Substitutions in a nanobody modelled against a BrnT family toxin

A tryptophan on a β-strand, flanked by aliphatic side chains, marked the modelled binding site on the target, a BrnT family toxin from Verrucomicrobiota. The binder was a 120-residue nanobody. Every structure and effect described here was computed, and none was confirmed by experiment.

Target sequence: MRFDWDPLKNLSNQEKHGISFELAQTAFDDPDAIVALDAAHSGNLELRWWLLGKVKGKVLTVRYTHRPNGVIRIFGAAWWREGKKRYEEANGIT

Starting nanobody: EVQLVESGGGLVQPGGSLTLSCAASGSIDSNYVLAWYRQAPGKKRELVAGIAGAGNTSYMDSVKGRFTISRDNAKNSVYLQMNSLRAEDTAVYYCAAILVVRFIPVEEYWGQGTLVTVSS

Backbone model:
């Protein structure tokens, strides 16, 4: 699985949220990770997605799109509380 | 291959309700994200609502609280309950099924659309 990102967005995300995209890509290794389509921010030119996956025992929300040849482009990552709730509901954690 | 057929469109007054249905000809399992799109004349097609295999939903801002997407995998169907309809909701509504493999959308299937007209 291959990843890319804008290095300036990676730096900005580290400043805002304390999360590098290098760390965020590891959320894709969670066997219980779930995807969500981002209807609020998707355009007809590019679908945007959320991945909800565990990193270091916490649920991380990763914002991504896909590029040709199966490349995943990361453009945001944060510890979003609603993402944690959705992850727990989908996986039956109560 | 998945074939999708929408139904439930029609003419409705502002403030009214409609339920759109979409039947799939093939089995839809949890690897499919199901969605409703719409396209008004002269406008770009836009994503209205989506529902992933785990049941998690998302909505465009202008329909939140008014529209509800749901799925019934046993009936191979997806629904859009539309309440409090407004003139700006007038569009052709399309059902879509997006096969996601290892976090990547690999196949997209589309219905032919059903017209919703909201007018006084």
């Amino acid at each position: 699985m291959r990843f890319d990102w804008d290095p300036l967005k990676n730096l900005s995300n580290q400043e805002k949220h304390g999360i590098s995209f290098e760390l965020a890509q590891t959320a894709f290794d969670d066997p219980d990770a779930i995807v969500a389509l981002d209807a609020a921010h998707s355009g007809n030119l590019e679908l945007r997605w959320w991945l909800l996956g565990k990193v270091k025992g916490k649920v991380l929300t990763v914002r991504y799109t896909h590029r040709p040849n199966g490349v995943i482009r990361i453009f945001g990552a944060a510890w979003w509380r609603e993402g944690k709730k959705r992850y727990e509901e989908a996986n039956g954690i109560t | 291959e998945v074939q999708l057929v929408e139904s439930g469109g029609g003419l409705v007054q502002p403030g009214g309700s409609l339920t759109l249905s979409c039947a799939a000809s093939g089995s839809i399992d949890s690897n499919y994200v199901l969605a409703w799109y719409r396209q008004a004349p002269g406008k770009k097609r836009e994503l209205v609502a989506g529902i992933a295999g785990a049941g998690n939903t998302s909505y465009m801002d202008s329909v939140k609280g008014r529209f509800t997407i749901s799925r019934d995998n046993a009936k191979n169907s997806v629904y859009l309950q539309m309440n409090s309809l407004r003139a700006e909701d007038t569009a052709v509504y399309y059902c879509a099924a997006i096969l996601v493999v290892r976090f990547i959308p690999v196949e997209e299937y589309w219905g032919q659309g059903t017209l919703v007209t909201v007018s006084s």

Residues were numbered sequentially along each chain, without an antibody numbering scheme. All substitutions were in the nanobody, and each variant was made from and compared with the baseline, the best design up to that point.

When Val33→Tyr was introduced in CDR1, the predicted complex was weaker. Valine had rested against target Leu37 and Trp49, whereas the variant could not be placed reliably. The much larger phenol ring probably did not fit that space.

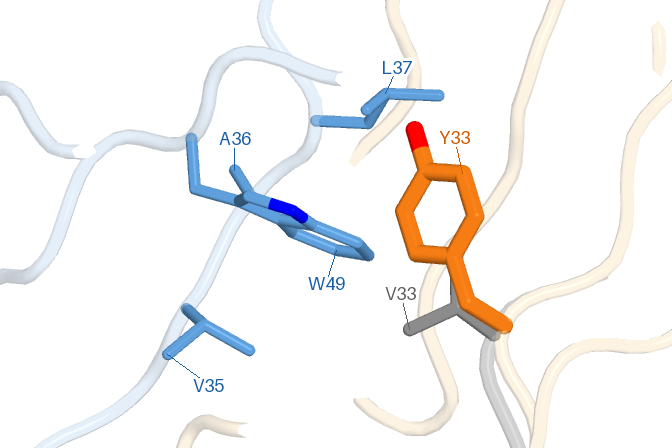
Val33→Tyr near target Val35, Leu37 and Trp49, with the old side chain in gray, the new one in orange and target residues in blue. Here and below, any dashes link polar atoms that lie close in one sampled model; the discussion ignores those that don't recur across predictions.

The Arg102→Phe variant, altered in CDR3, was predicted to lose affinity. Arginine had only grazed target Met1, yet with phenylalanine the binding arrangement became uncertain. So marginal a contact did not explain the loss.

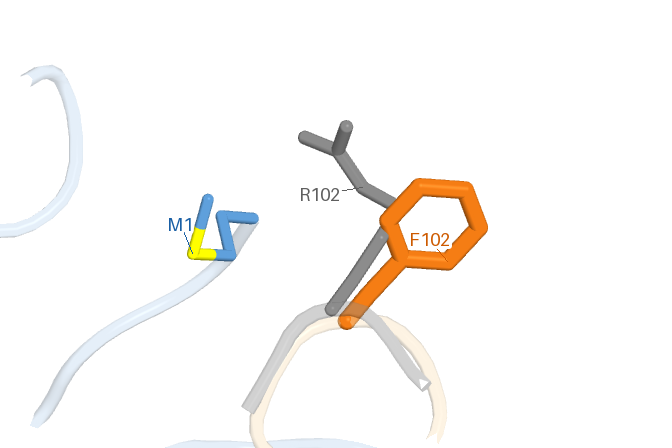
Arg102→Phe beside target Met1.

For target binding, Ser58→Gly in CDR2 was computed to be detrimental. Serine had hydrogen-bonded to the backbone of target Leu37, and no dependable complex emerged with glycine. Removing the hydroxyl plausibly cost the binder an anchor on the target's main chain.

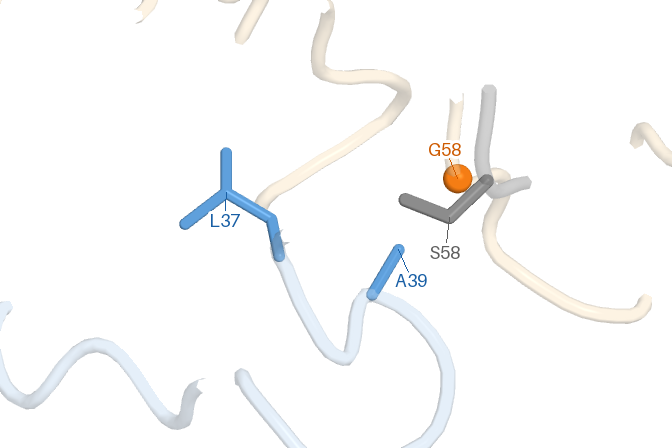
Ser58→Gly with target Leu37 and Ala39.

Ile104→Thr in CDR3 was flagged as leaving predicted affinity about the same. Isoleucine had lain against target Gly70, while threonine met His66, which also gained a hydrogen bond from the backbone of binder Phe103. These changes may have offset one another, and the substitution was not kept.

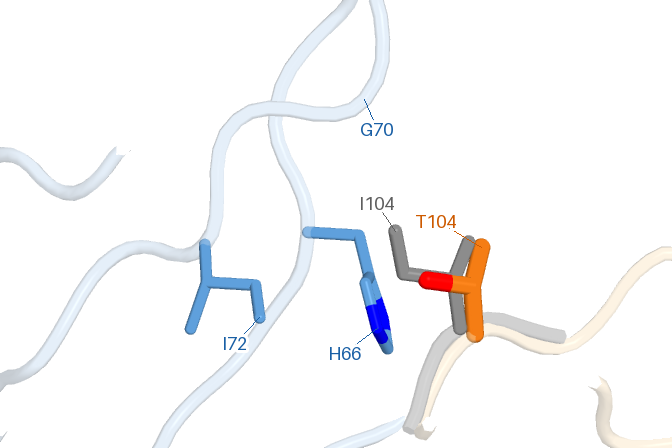
Ile104→Thr with target His66, Gly70 and Ile72.

With Pro105→Lys in CDR3, the modelled complex was far weaker. The proline ring had nestled against target Trp49 and His66, and the lysine variant had no well-defined placement. A flexible, charged residue presumably supplied neither that compact surface nor proline's restraint on the loop.

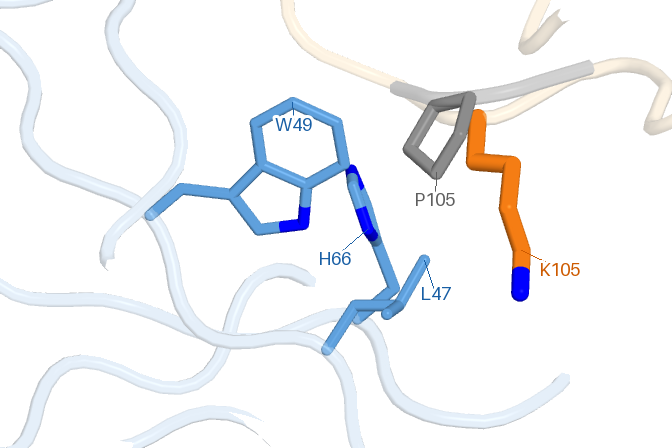
Pro105→Lys with target Leu47, Trp49 and His66.

The Phe103→Val variant, also in CDR3, was expected to lose affinity. Phenylalanine had occupied a hydrophobic pocket formed by target Met1, Phe28, Ala33, Val35, Leu51 and Tyr64, with its backbone hydrogen-bonded to Tyr64. The variant could not be positioned with confidence, and valine was probably too short to fill the pocket.

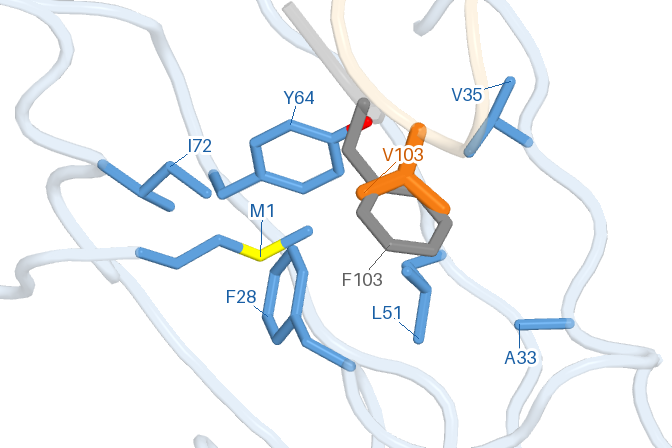
Phe103→Val among target Met1, Phe28, Val35, Leu51 and Tyr64.

In terms of predicted binding, Ala54→Asp/Arg102→Gly/Ile104→Leu, spanning CDR2 and CDR3, was strongly detrimental. Binder Ala54 and Arg102 had brushed target Ala90 and Met1, respectively, and Ile104 had contacted target Gly70. No reliable complex remained, and the effects of altered charge, loop flexibility and side-chain shape could not be separated.

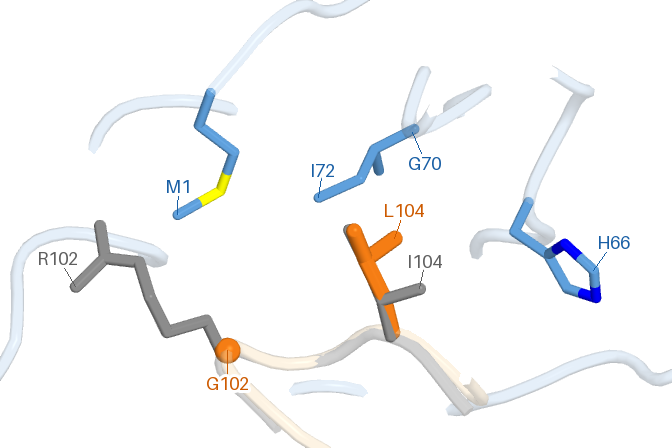
Arg102→Gly/Ile104→Leu with target Met1, His66, Gly70 and Ile72.

The prediction for Arg102→Trp pointed to an affinity loss. As with phenylalanine, an aromatic ring in place of arginine left the binder's position unresolved. The faint original contact with target Met1 offered no explanation, although arginine's charge or flexibility may have mattered.

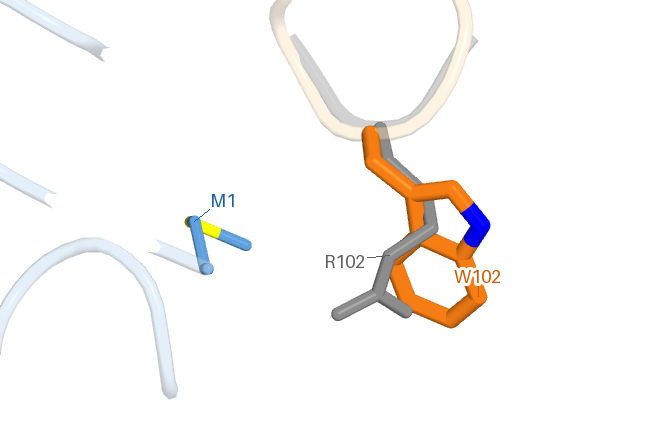
Arg102→Trp beside target Met1.

When Pro105→Asn was introduced, the computed complex was much weaker. Proline's packing against target Trp49 and His66 gave way to an uncertain arrangement. Because a small neutral amide fared as poorly as lysine, loss of the proline itself seemed a likelier cause than added charge or length.

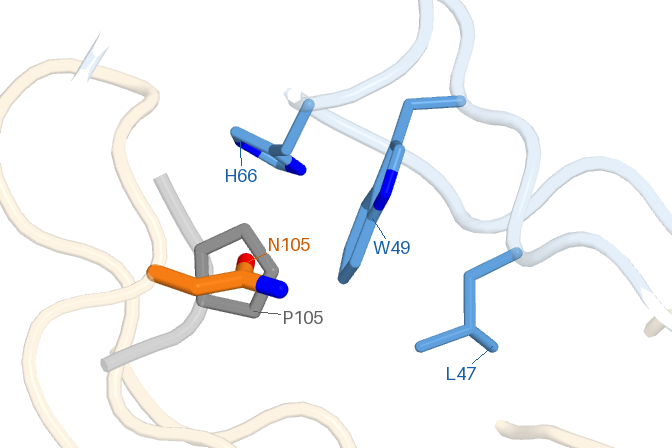
Pro105→Asn with target Leu47, Trp49 and His66.

The Val100→Lys variant in CDR3 was predicted to lose much of its affinity. Valine had pressed against target Trp49, and lysine yielded no trustworthy placement. This part of the indole's surroundings appeared to suit a branched hydrocarbon better than a long, charged chain.

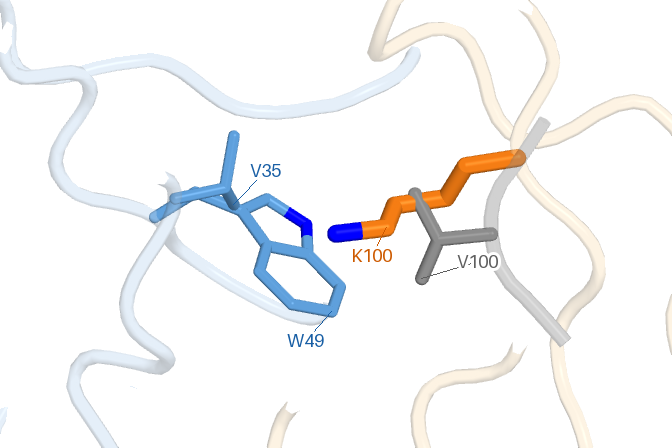
Val100→Lys with target Val35 and Trp49.

As far as modelled binding went, Thr57→Trp in CDR2 was beneficial. The residue kept its backbone hydrogen bond to target Arg86 and now also packed against that helical residue, while binder Ser58 gained contact with target Trp50. An indole offers a broad face to an arginine side chain, which may have accounted for the gain. This variant became the baseline.

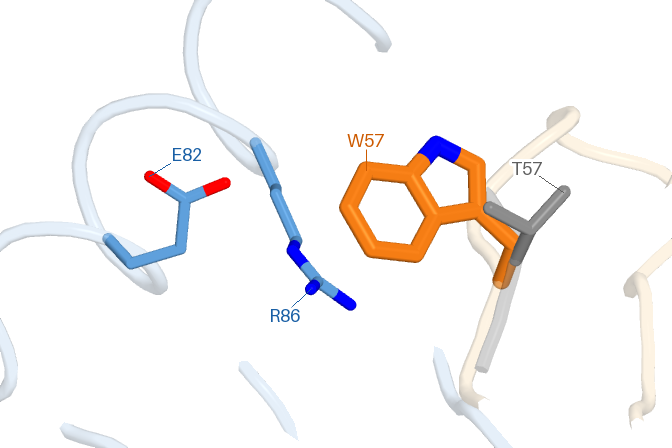
Thr57→Trp with target Glu82 and Arg86.

Trp57→Glu/Arg102→Ile/Phe103→Leu was flagged for a large loss of predicted affinity. It removed the indole lying on target Arg86, the arginine near target Met1 and the aromatic ring in the hydrophobic pocket, and no credible arrangement resulted. Poorer filling of the pocket may have contributed, but no single substitution could be blamed.

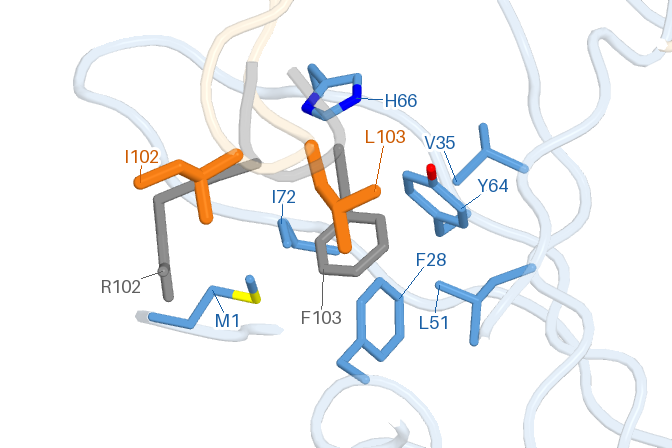
Arg102→Ile/Phe103→Leu with target Met1, Phe28, Val35, Leu51 and Tyr64.

With Ala52→Asn in CDR2, the predicted complex was tighter. Alanine had scarcely reached target Val35, whereas asparagine hydrogen-bonded to its backbone, and binder Asn56 gained packing against target Arg86. The amide apparently had the reach and polarity to engage the main chain of this strand. Asn52 was carried forward alongside Trp57.

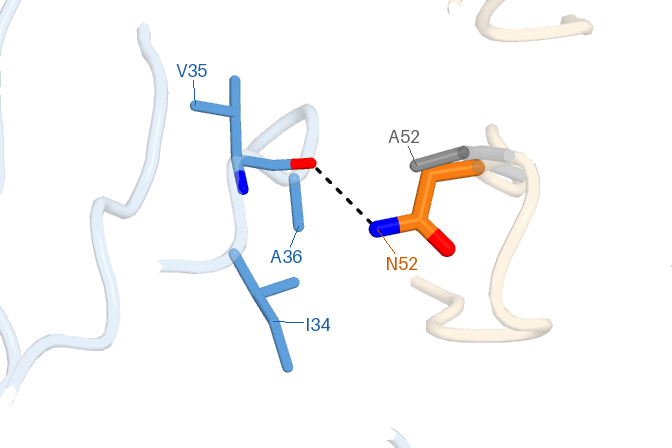
Ala52→Asn with target Ile34, Val35 and Ala36.

The Phe103→Gly variant was computed to lose affinity. Glycine preserved the backbone hydrogen bond to target Tyr64 but gave up all packing in the pocket, and binder Trp57 lost both its bond to and packing against target Arg86. Binder Val100 now touched target Val35, and binder Arg102 lay against target Met1 and formed a salt bridge with Asp29. These additions evidently fell short of replacing what was lost.

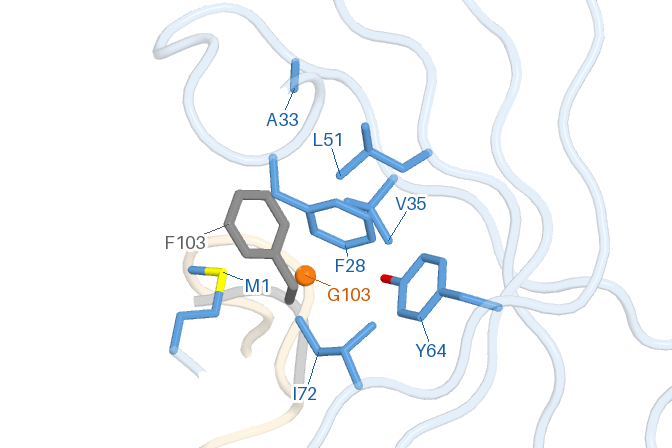
Phe103→Gly among target Met1, Phe28, Val35, Leu51, Tyr64 and Ile72.

For predicted binding, Ala54→Val/Trp57→Thr/Val100→Ile was beneficial. Val54 packed against target Ala90, which alanine had only skimmed, and Ile100 maintained the contact with target Trp49. The restored Thr57 kept the backbone bond to target Arg86 without the indole's packing, and a main-chain hydrogen bond between binder Tyr59 and target Ala40 disappeared. The larger aliphatic side chains may have outweighed these losses, though neither was tested alone. The whole combination entered the baseline.

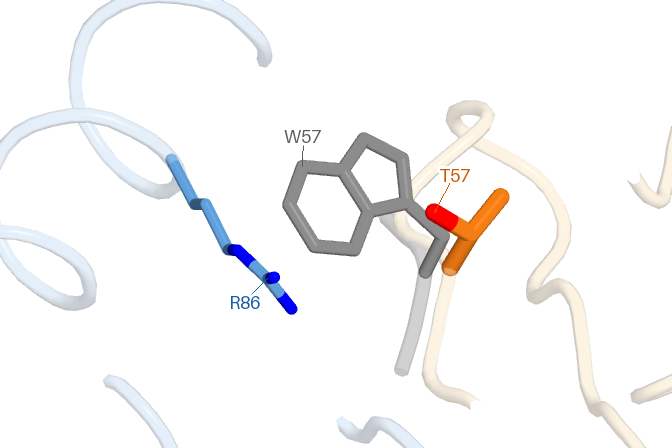
Trp57→Thr beside target Arg86.

The prediction for Ser58→Leu signalled a large affinity loss. In this baseline, serine hydrogen-bonded to the backbones of target Leu37 and Ala39 and sat against Ala39 and Trp50. Leucine touched Leu37 and Ala39 but made neither bond, and binder Thr57 lost its backbone bond to target Arg86. Together with the glycine result, this suggested that the position depended on its hydroxyl.

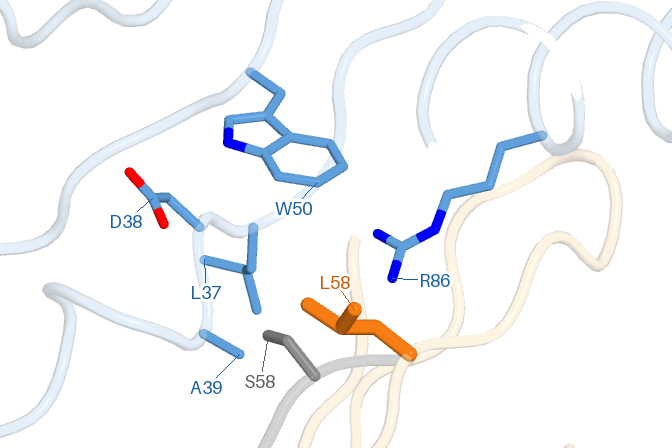
Ser58→Leu with target Leu37, Ala39, Trp50 and Arg86.

The best design overall therefore differed from the start by Ala52→Asn/Ala54→Val/Val100→Ile, with position 57 returned to threonine. It was predicted to bind far better than the starting nanobody, and its interface was modelled with confidence.

Final nanobody: EVQLVESGGGLVQPGGSLTLSCAASGSIDSNYVLAWYRQAPGKKRELVAGINGVGNTSYMDSVKGRFTISRDNAKNSVYLQMNSLRAEDTAVYYCAAILIVRFIPVEEYWGQGTLVTVSS

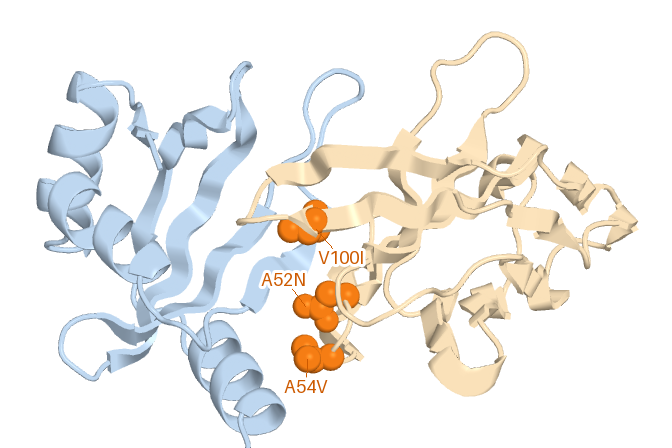
The final complex, with the target in pale blue, the binder in pale orange and side chains differing from the start as orange spheres.

Overall, the predictions favored a hydrophobic CDR3 surface paired with CDR2 hydrogen bonds to the target's backbone. Binder Phe103 was preferred in the pocket around target Phe28, Val35 and Leu51, while target Trp49 was covered by compact nonpolar binder residues: Val33, Ile98, valine or isoleucine at 100, and Pro105. In CDR2, the short polar side chains of Asn52 and Ser58 suited the target main chain from Val35 to Ala39. Binder position 57 bonded to target Arg86 through its backbone as either threonine or tryptophan, with tryptophan ahead when compared alone, and Val54 against target Ala90 was favored as part of a combination. Position 104 tolerated threonine.

The predictions argued most strongly against replacing binder Pro105, placing lysine at 100 or putting leucine at 58. They also disfavored glycine at 58, smaller side chains at 103, tyrosine at 33 and aromatic replacements for Arg102.